Mutational Analysis of a Nanobody Against a Nepenthes gracilis GAT Domain-Containing Protein

The binder, a 114-residue nanobody, covered a largely helical surface of a GAT domain-containing protein from Nepenthes gracilis, where hydrophobic side chains lay beside a short loop and a glutamate. All structures and binding outcomes described here were predicted by computer rather than measured.

Target sequence: MQASVGMPINALRRLDETTASEVESSSIESMRNVMDLLANMLQAIDPKNHMAVKDKVIVDLIDRCRANQTKLMQMLTTTVDEGLLALGLELNDALQCALDKHDAIRFVLSVGHAWML

Starting binder: QVQLVESGGGLVQAEGSLRLSCLVSGDTFSRALLGWYRQAPGKQREFVARILKNEPTGYADSVRGRFTISKDNSKKTLYLQMGSLQPEDTAVYYCRLWAGGDYWGQGTQVTVSS

In silico complex, binder last:
């Protein structure tokens, strides 16, 4: 809720708490960049070429996004920072959406393979 | 529409126990982030405990070891088991649900007498 609280001089003297919150915010931004790259690559997959979903870069980004989702949820379990909670929950929804899109493409590929057998 | 209804509050002596319940309507319970918050008179609402959809839990330092959050997906009910209660735990306790939206119950009063 209070994500816009400024940084008065007294707040700078509690570096542990401030540093941890800044690290968490930086981690969320980094996680969003990885997710955005994955989402862009998934959107660019030719609908006629589902095998592109097995590209090594996409597989790596999926693994990183799944790991990031786990780290994100652990961070959000105890945070008292309402701004961080809101940003993190929004990111988690976006992460799940990207991972579901990947899984849907993989399911189509799996069903297509079964047809050929 | 999501609605949250707390129950189980009341008056209890110090060192006593209470169990709060929060019944949630709608389809969002099993995928939601759920939590308990409290607000003492004249203070800001503060975090108490949180449980994720896959059941990792977190606690405020002031209640760790004394309170236990849990849920029952089949009953769509969130619980807070409160033990070793102290007068400082006196507050209105609120159930919170986050699942694409941010929802709060109306609160239940817990009063701990010395």
């Amino acid at each position: 809720m209070q994500a816009s609280v400024g940084m008065p001089i007294n707040a700078l003297r509690r570096l542990d708490e401030t540093t941890a919150s800044e690290v968490e915010s930086s981690s969320i931004e980094s996680m969003r960049n990885v997710m955005d790259l994955l989402a862009n690559m998934l959107q660019a997959i030719d609908p006629k070429n589902h095998m592109a979903v097995k590209d090594k870069v996409i597989v790596d980004l999926i693994d990183r996004c799944r790991a990031n989702q786990t780290k994100l949820m652990q961070m959000l379990t105890t945070t008292v920072d309402e701004g961080l909670l809101a940003l993190g929950l929004e990111l988690n929804d976006a992460l799940q959406c990207a991972l579901d899109k990947h899984d849907a493409i993989r399911f189509v590929l799996s069903v297509g393979h079964a047809w050929m057998l | 529409q999501v609605q949250l209804v707390e129950s189980g509050g009341g008056l209890v002596q110090a060192e006593g126990s209470l169990r709060l319940s929060c019944l949630v309507s709608g389809d969002t319970f099993s995928r939601a982030l759920l939590g308990w918050y409290r607000q003492a008179p004249g203070k800001q609402r503060e975090f108490v405990a949180r449980i994720l959809k896959n059941e990792p839990t977190g606690y405020a330092d002031s209640v760790r070891g004394r309170f236990t959050i849990s849920k029952d997906n089949s009953k769509k009910t969130l619980y807070l088991q409160m033990g070793s209660l102290q007068p400082e735990d006196t507050a209105v306790y609120y159930c919170r649900l986050w699942a694409g939206g941010d929802y709060w119950g109306q609160g239940t009063q817990v009063t701990v007498s010395s």

Numbering is sequential along each chain. Initially, binder Arg50 in CDR2 hydrogen-bonded to the backbone of target Leu76 and Thr79 and lay against Leu85, while binder Leu52 met target Met73. Binder Leu33 (CDR1) and Trp98 (CDR3) rested on target Leu89, and binder Arg96 (CDR3) formed a salt bridge with target Glu82. All mutations below were in the binder.

1. Gly58Glu + Arg96Lys rendered the binder less potent in predicted binding. Arg96 had paired with target Glu82, and Gly58 in CDR2 had grazed target Thr77, but the candidate could not be placed reliably. Lysine may have reproduced arginine's bridge poorly, or glutamate may have crowded the surface.

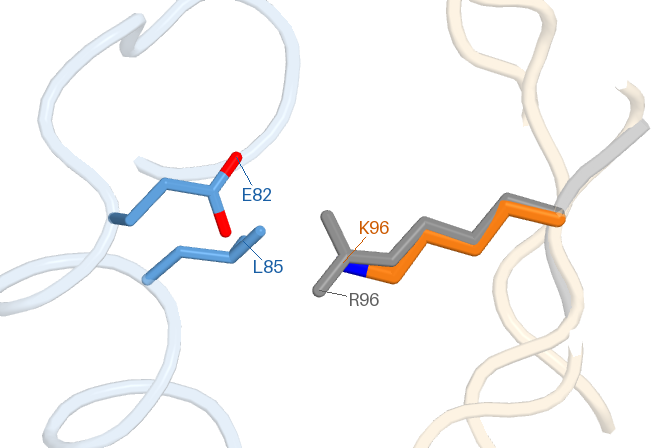
Arg96Lys overlaid on the earlier pose near target Glu82 and Leu85, with the old side chain gray, the new orange and target residues blue. The close-ups each come from a single predicted structure, whose polar contacts are dashed; the text follows the consensus of the predictions, so the two can differ.

2. Gly58His + Tyr59Asn + Trp98Val was flagged for lower predicted affinity. No dependable binding mode emerged. Tyr59 in CDR2 had made no stable contact, so likelier causes were added bulk beside target Thr77 or a valine too short to replace tryptophan on target Leu89.

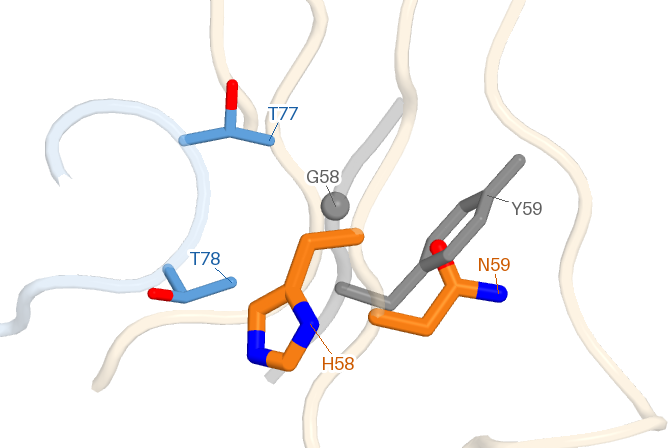
Gly58His + Tyr59Asn with target Thr77 and Thr78.

3. For Pro56Leu + Trp98Leu, predicted binding was much higher. In CDR2, Pro56 had only brushed target Thr77, whereas Leu56 lay across target Met73, Gln74 and Thr77. Leu98 kept the contact with target Leu89 and added Leu85, while binder Asn54 gained target Met73. Better hydrophobic fit probably explained the gain, although neither mutation was isolated. This candidate became the incumbent.

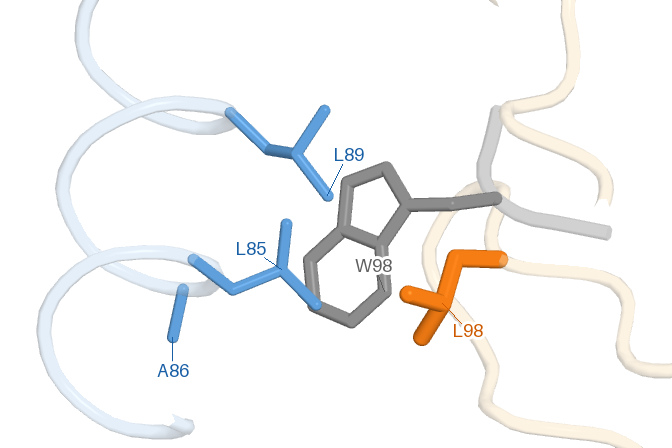
Trp98Leu with target Leu85, Ala86 and Leu89.

4. For this binder, Lys53Glu + Leu56Thr + Thr57Tyr + Arg96Gln severely hindered modelled binding. The complex was left uncertain. Lys53 and Thr57 in CDR2 had been peripheral, but threonine offered less hydrophobic surface than Leu56, and neutral glutamine could not form a salt bridge with target Glu82.

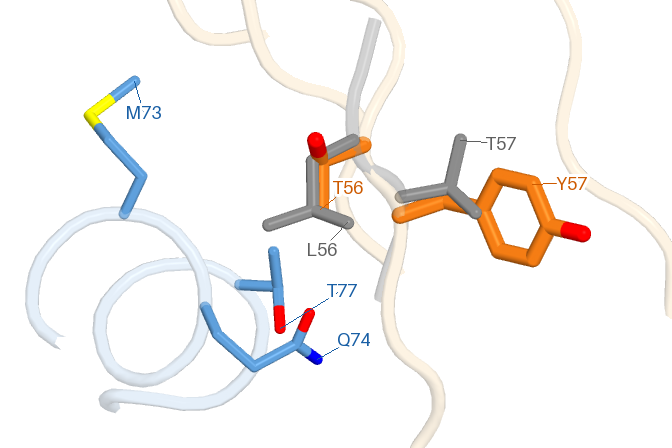
Leu56Thr + Thr57Tyr with target Met73, Gln74 and Thr77.

5. Leu33Trp + Asn54Phe + Leu56His read as a loss for predicted binding. Trp33 reached beyond target Leu89 to Met73, Leu76 and Asn92, and binder Arg50 gained a hydrogen bond to the backbone of target Thr77. However, Phe54 lost target Met73, and His56 retained only that residue, suggesting that lost CDR2 packing outweighed the additions.

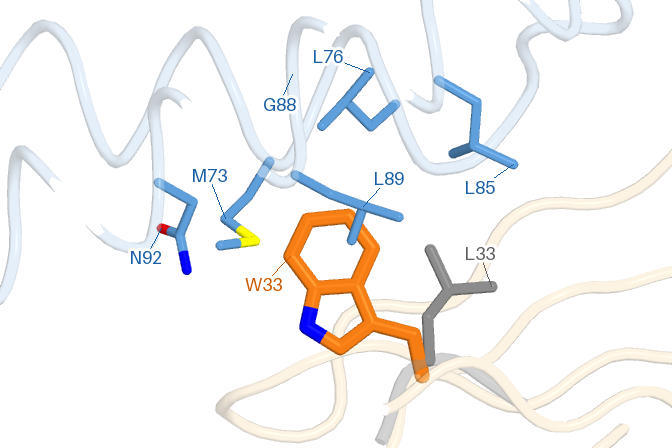
Leu33Trp with target Met73, Leu76, Leu89 and Asn92.

6. Lys53Ala + Thr57Ala + Tyr59Leu + Ala99Phe was predicted to be affinity-enhancing. Ala53 gave up faint contacts with target Met73 and Asn92, positions 57 and 59 still skimmed target Thr77 and Thr78, and position 99 in CDR3 remained unengaged. The contacts did not explain the gain. All four mutations entered the incumbent.

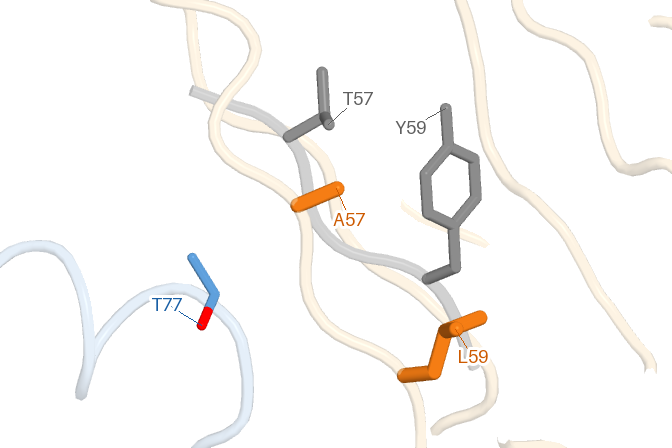
Thr57Ala + Tyr59Leu with target Thr77.

7. Thr28Ala + Leu33Val + Glu55Gly + Leu59Tyr left predicted binding about as strong as before. Valine preserved the packing against target Leu89, Tyr59 was marginal, and positions 28 (CDR1) and 55 (CDR2) had no lasting contact either way, consistent with a tolerant periphery. The incumbent was retained.

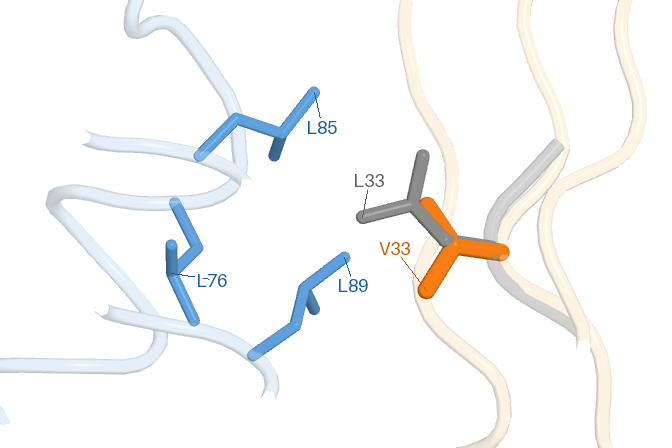
Leu33Val with target Leu76, Leu85 and Leu89.

8. Arg50Leu + Leu56Ile + Gly58Arg + Leu98Ala registered a steep drop in computed affinity. No trustworthy pose was found. Leucine could not supply Arg50's side-chain hydrogen bonds to the target backbone, and alanine was probably too small to cover target Leu85 and Leu89, though the other mutations may also have contributed.

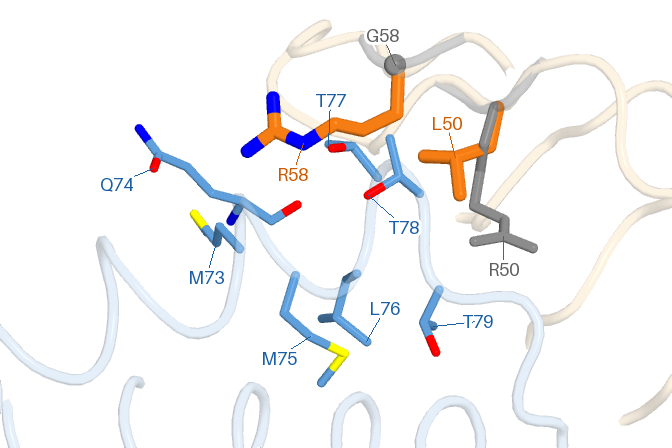
Arg50Leu + Gly58Arg overlaid on the earlier pose, with target Met73 through Thr79.

9. For Leu56Arg + Gly58Thr + Arg96Leu, expected binding was far lower. The binder adopted a different pose, with Arg56 and Leu96 only grazing target Asp36 and Asn33, respectively, and Thr58 unengaged. Placing a charge at a packing position while removing the partner of target Glu82 plausibly disfavored the original site.

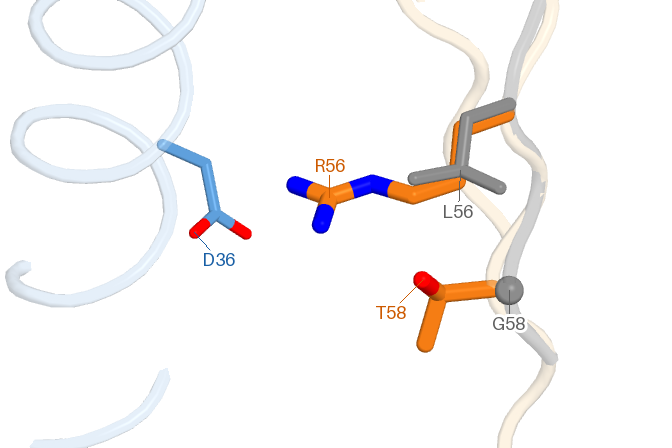
Leu56Arg + Gly58Thr near target Asp36, with the old binder overlaid on the new pose.

10. Leu33Asn + Leu56Val + Arg96Gln + Leu98Gly greatly hindered predicted binding. The candidate had no well-defined placement. Leucines that had covered target Met73, Leu85 and Leu89 became smaller or polar, and the charge facing target Glu82 disappeared, probably weakening packing and electrostatic attraction together.

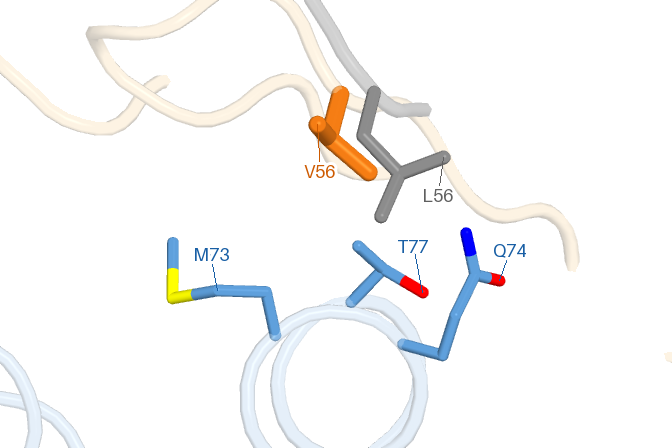
Leu56Val with target Met73, Gln74 and Thr77.

11. Glu55Gly + Leu56Pro + Ala57Thr + Phe99Ala amounted to a large loss for modelled binding. Restored Pro56 abandoned target Met73 and Gln74 and scarcely reached Thr77, while binder Leu52 lost target Leu76. Contacts at the other mutated positions were unchanged, which implicated the removal of Leu56 without isolating it.

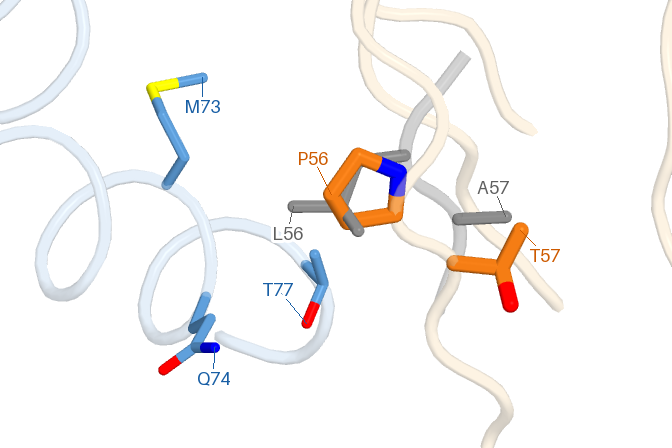
Leu56Pro + Ala57Thr with target Met73, Gln74 and Thr77.

12. Leu33Thr + Leu34Met + Asp102Ser was classed as enhancing predicted affinity. Asp102 in CDR3 had held a negative charge close to target Glu82, and serine presumably relieved that repulsion without making a stable contact itself. Thr33 loosened the contact with target Leu89, and position 34 in CDR1 stayed uninvolved. The candidate became the incumbent.

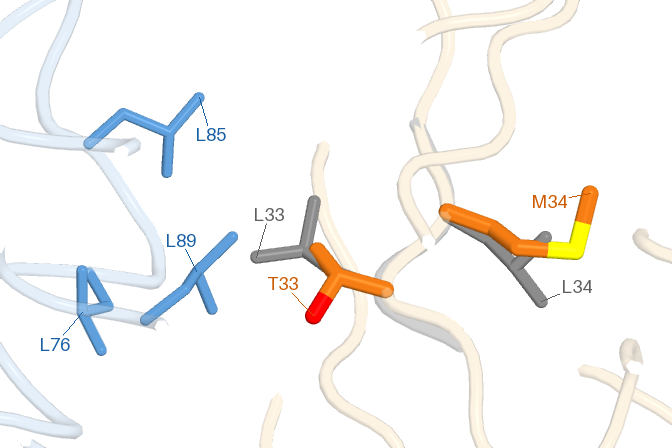
Leu33Thr + Leu34Met with target Leu76, Leu85 and Leu89.

13. Leu52Ile + Asn54Arg + Ala57Leu rendered predicted binding much weaker. Ile52 kept target Met73, Leu76 and Thr77, Leu57 remained marginal, and Arg54 lost a light touch on target Met73. Target Thr77 gained a backbone hydrogen bond from binder Arg50 but lost its packing with binder Leu56. These modest changes did not account for so large a decline.

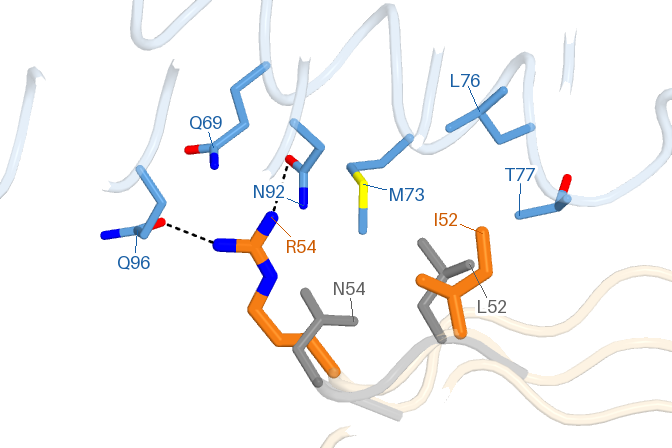
Leu52Ile + Asn54Arg with target residues including Met73, Leu76 and Thr77.

14. Gly58Tyr + Leu59Glu was flagged for sharply reduced computed affinity. Gly58 had skimmed target Thr77 and Thr78, whereas Tyr58 lay against target Glu82 in a shifted pose, and Glu59 lost touch with target Thr78. Binder framework residue Phe47 left target Thr78 and Val80, and binder Leu52 left target Leu76. Tyrosine's bulk may have displaced the binder.

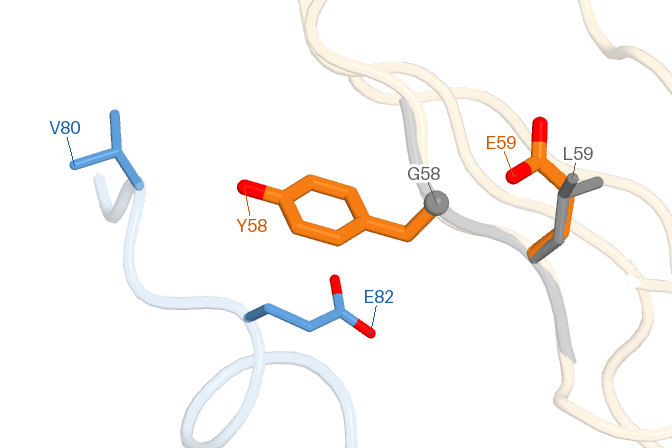
Gly58Tyr + Leu59Glu with target Val80 and Glu82, the old binder overlaid on the new pose.

15. For Thr33Trp + Arg50Ala + Leu52Trp + Leu56Gln, modelled binding was far lower. No reliable complex was obtained. Alanine removed the side chain bonded to the backbone of target Leu76 and Thr79, while bulky tryptophan and polar glutamine probably fitted target Met73 and Thr77 less well than the leucines had.

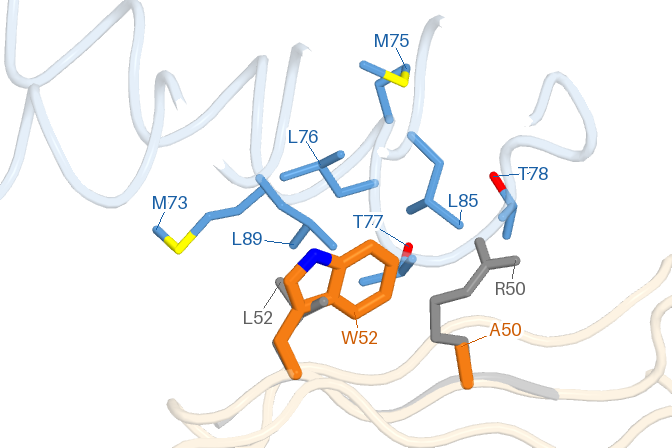
Arg50Ala + Leu52Trp overlaid on the earlier pose, with target Met73, Leu76, Thr77 and Leu85.

16. For this binder, Asn54Thr + Ala57Thr + Ser102Asp hindered predicted binding. Thr54 engaged target Met73 more closely than asparagine had, and position 57 still brushed target Thr77, but Asp102 again brought like charge near target Glu82. This reversal supported the repulsion inferred in candidate 12.

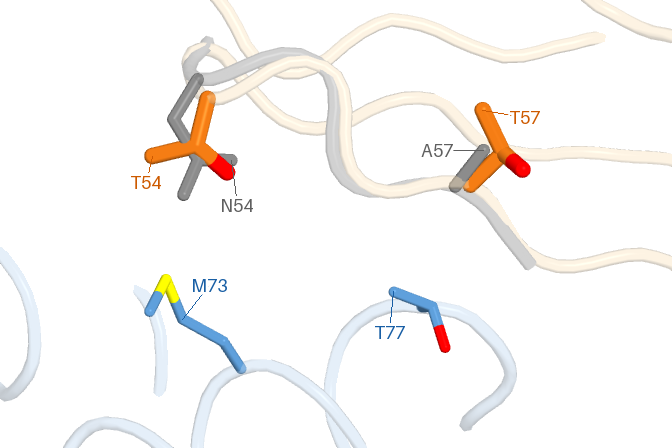
Asn54Thr + Ala57Thr with target Met73 and Thr77.

17. Thr33Ile + Ala57Thr + Gly58Leu + Leu59Pro represented a heavy loss for predicted binding. The replaced residues had only lightly touched target Leu89, Thr77 and Thr78, yet the candidate could not be positioned with confidence. Leu58 may have crowded the interface, or Pro59 may have distorted the binder's backbone.

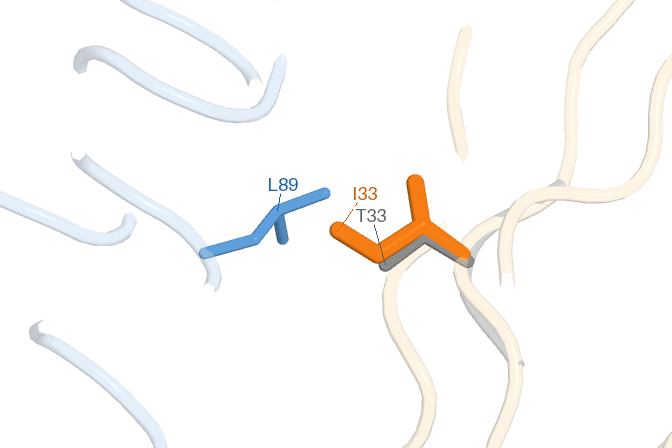
Thr33Ile overlaid on the earlier pose beside target Leu89.

Candidate 12 was the best design overall, with a confidently modelled interface and far better predicted binding than the starting nanobody. It carried Leu33Thr + Leu34Met + Lys53Ala + Pro56Leu + Thr57Ala + Tyr59Leu + Trp98Leu + Ala99Phe + Asp102Ser.

Final binder: QVQLVESGGGLVQAEGSLRLSCLVSGDTFSRATMGWYRQAPGKQREFVARILANELAGLADSVRGRFTISKDNSKKTLYLQMGSLQPEDTAVYYCRLLFGGSYWGQGTQVTVSS

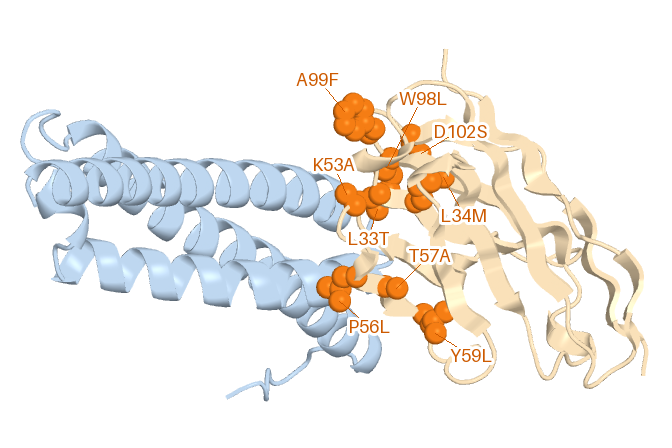
The final complex, with the target pale blue, the binder pale orange and side chains differing from the start as orange spheres.

Taken together, the predictions favored hydrophobic packing anchored by arginines. On the binder, Leu52 and Leu56 covered the target helix around Met73 and Thr77, Leu98 covered target Leu85 and Leu89, and aromatic Phe47 met target Thr78 and Val80. Binder Arg50 supplied hydrogen bonds to the backbone of target Leu76 and Thr79, and binder Arg96 supplied the positive partner for target Glu82. Binder position 33 was more permissive, accommodating leucine, valine or threonine.

Because mutations always came in groups, individual preferences remained inferences. Within that limit, the predictions favored glycine at binder position 58 and a neutral residue at 102. They disfavored replacing either arginine, exchanging Leu56 even for isoleucine or valine, shrinking Leu98, or placing negative charge beside target Glu82.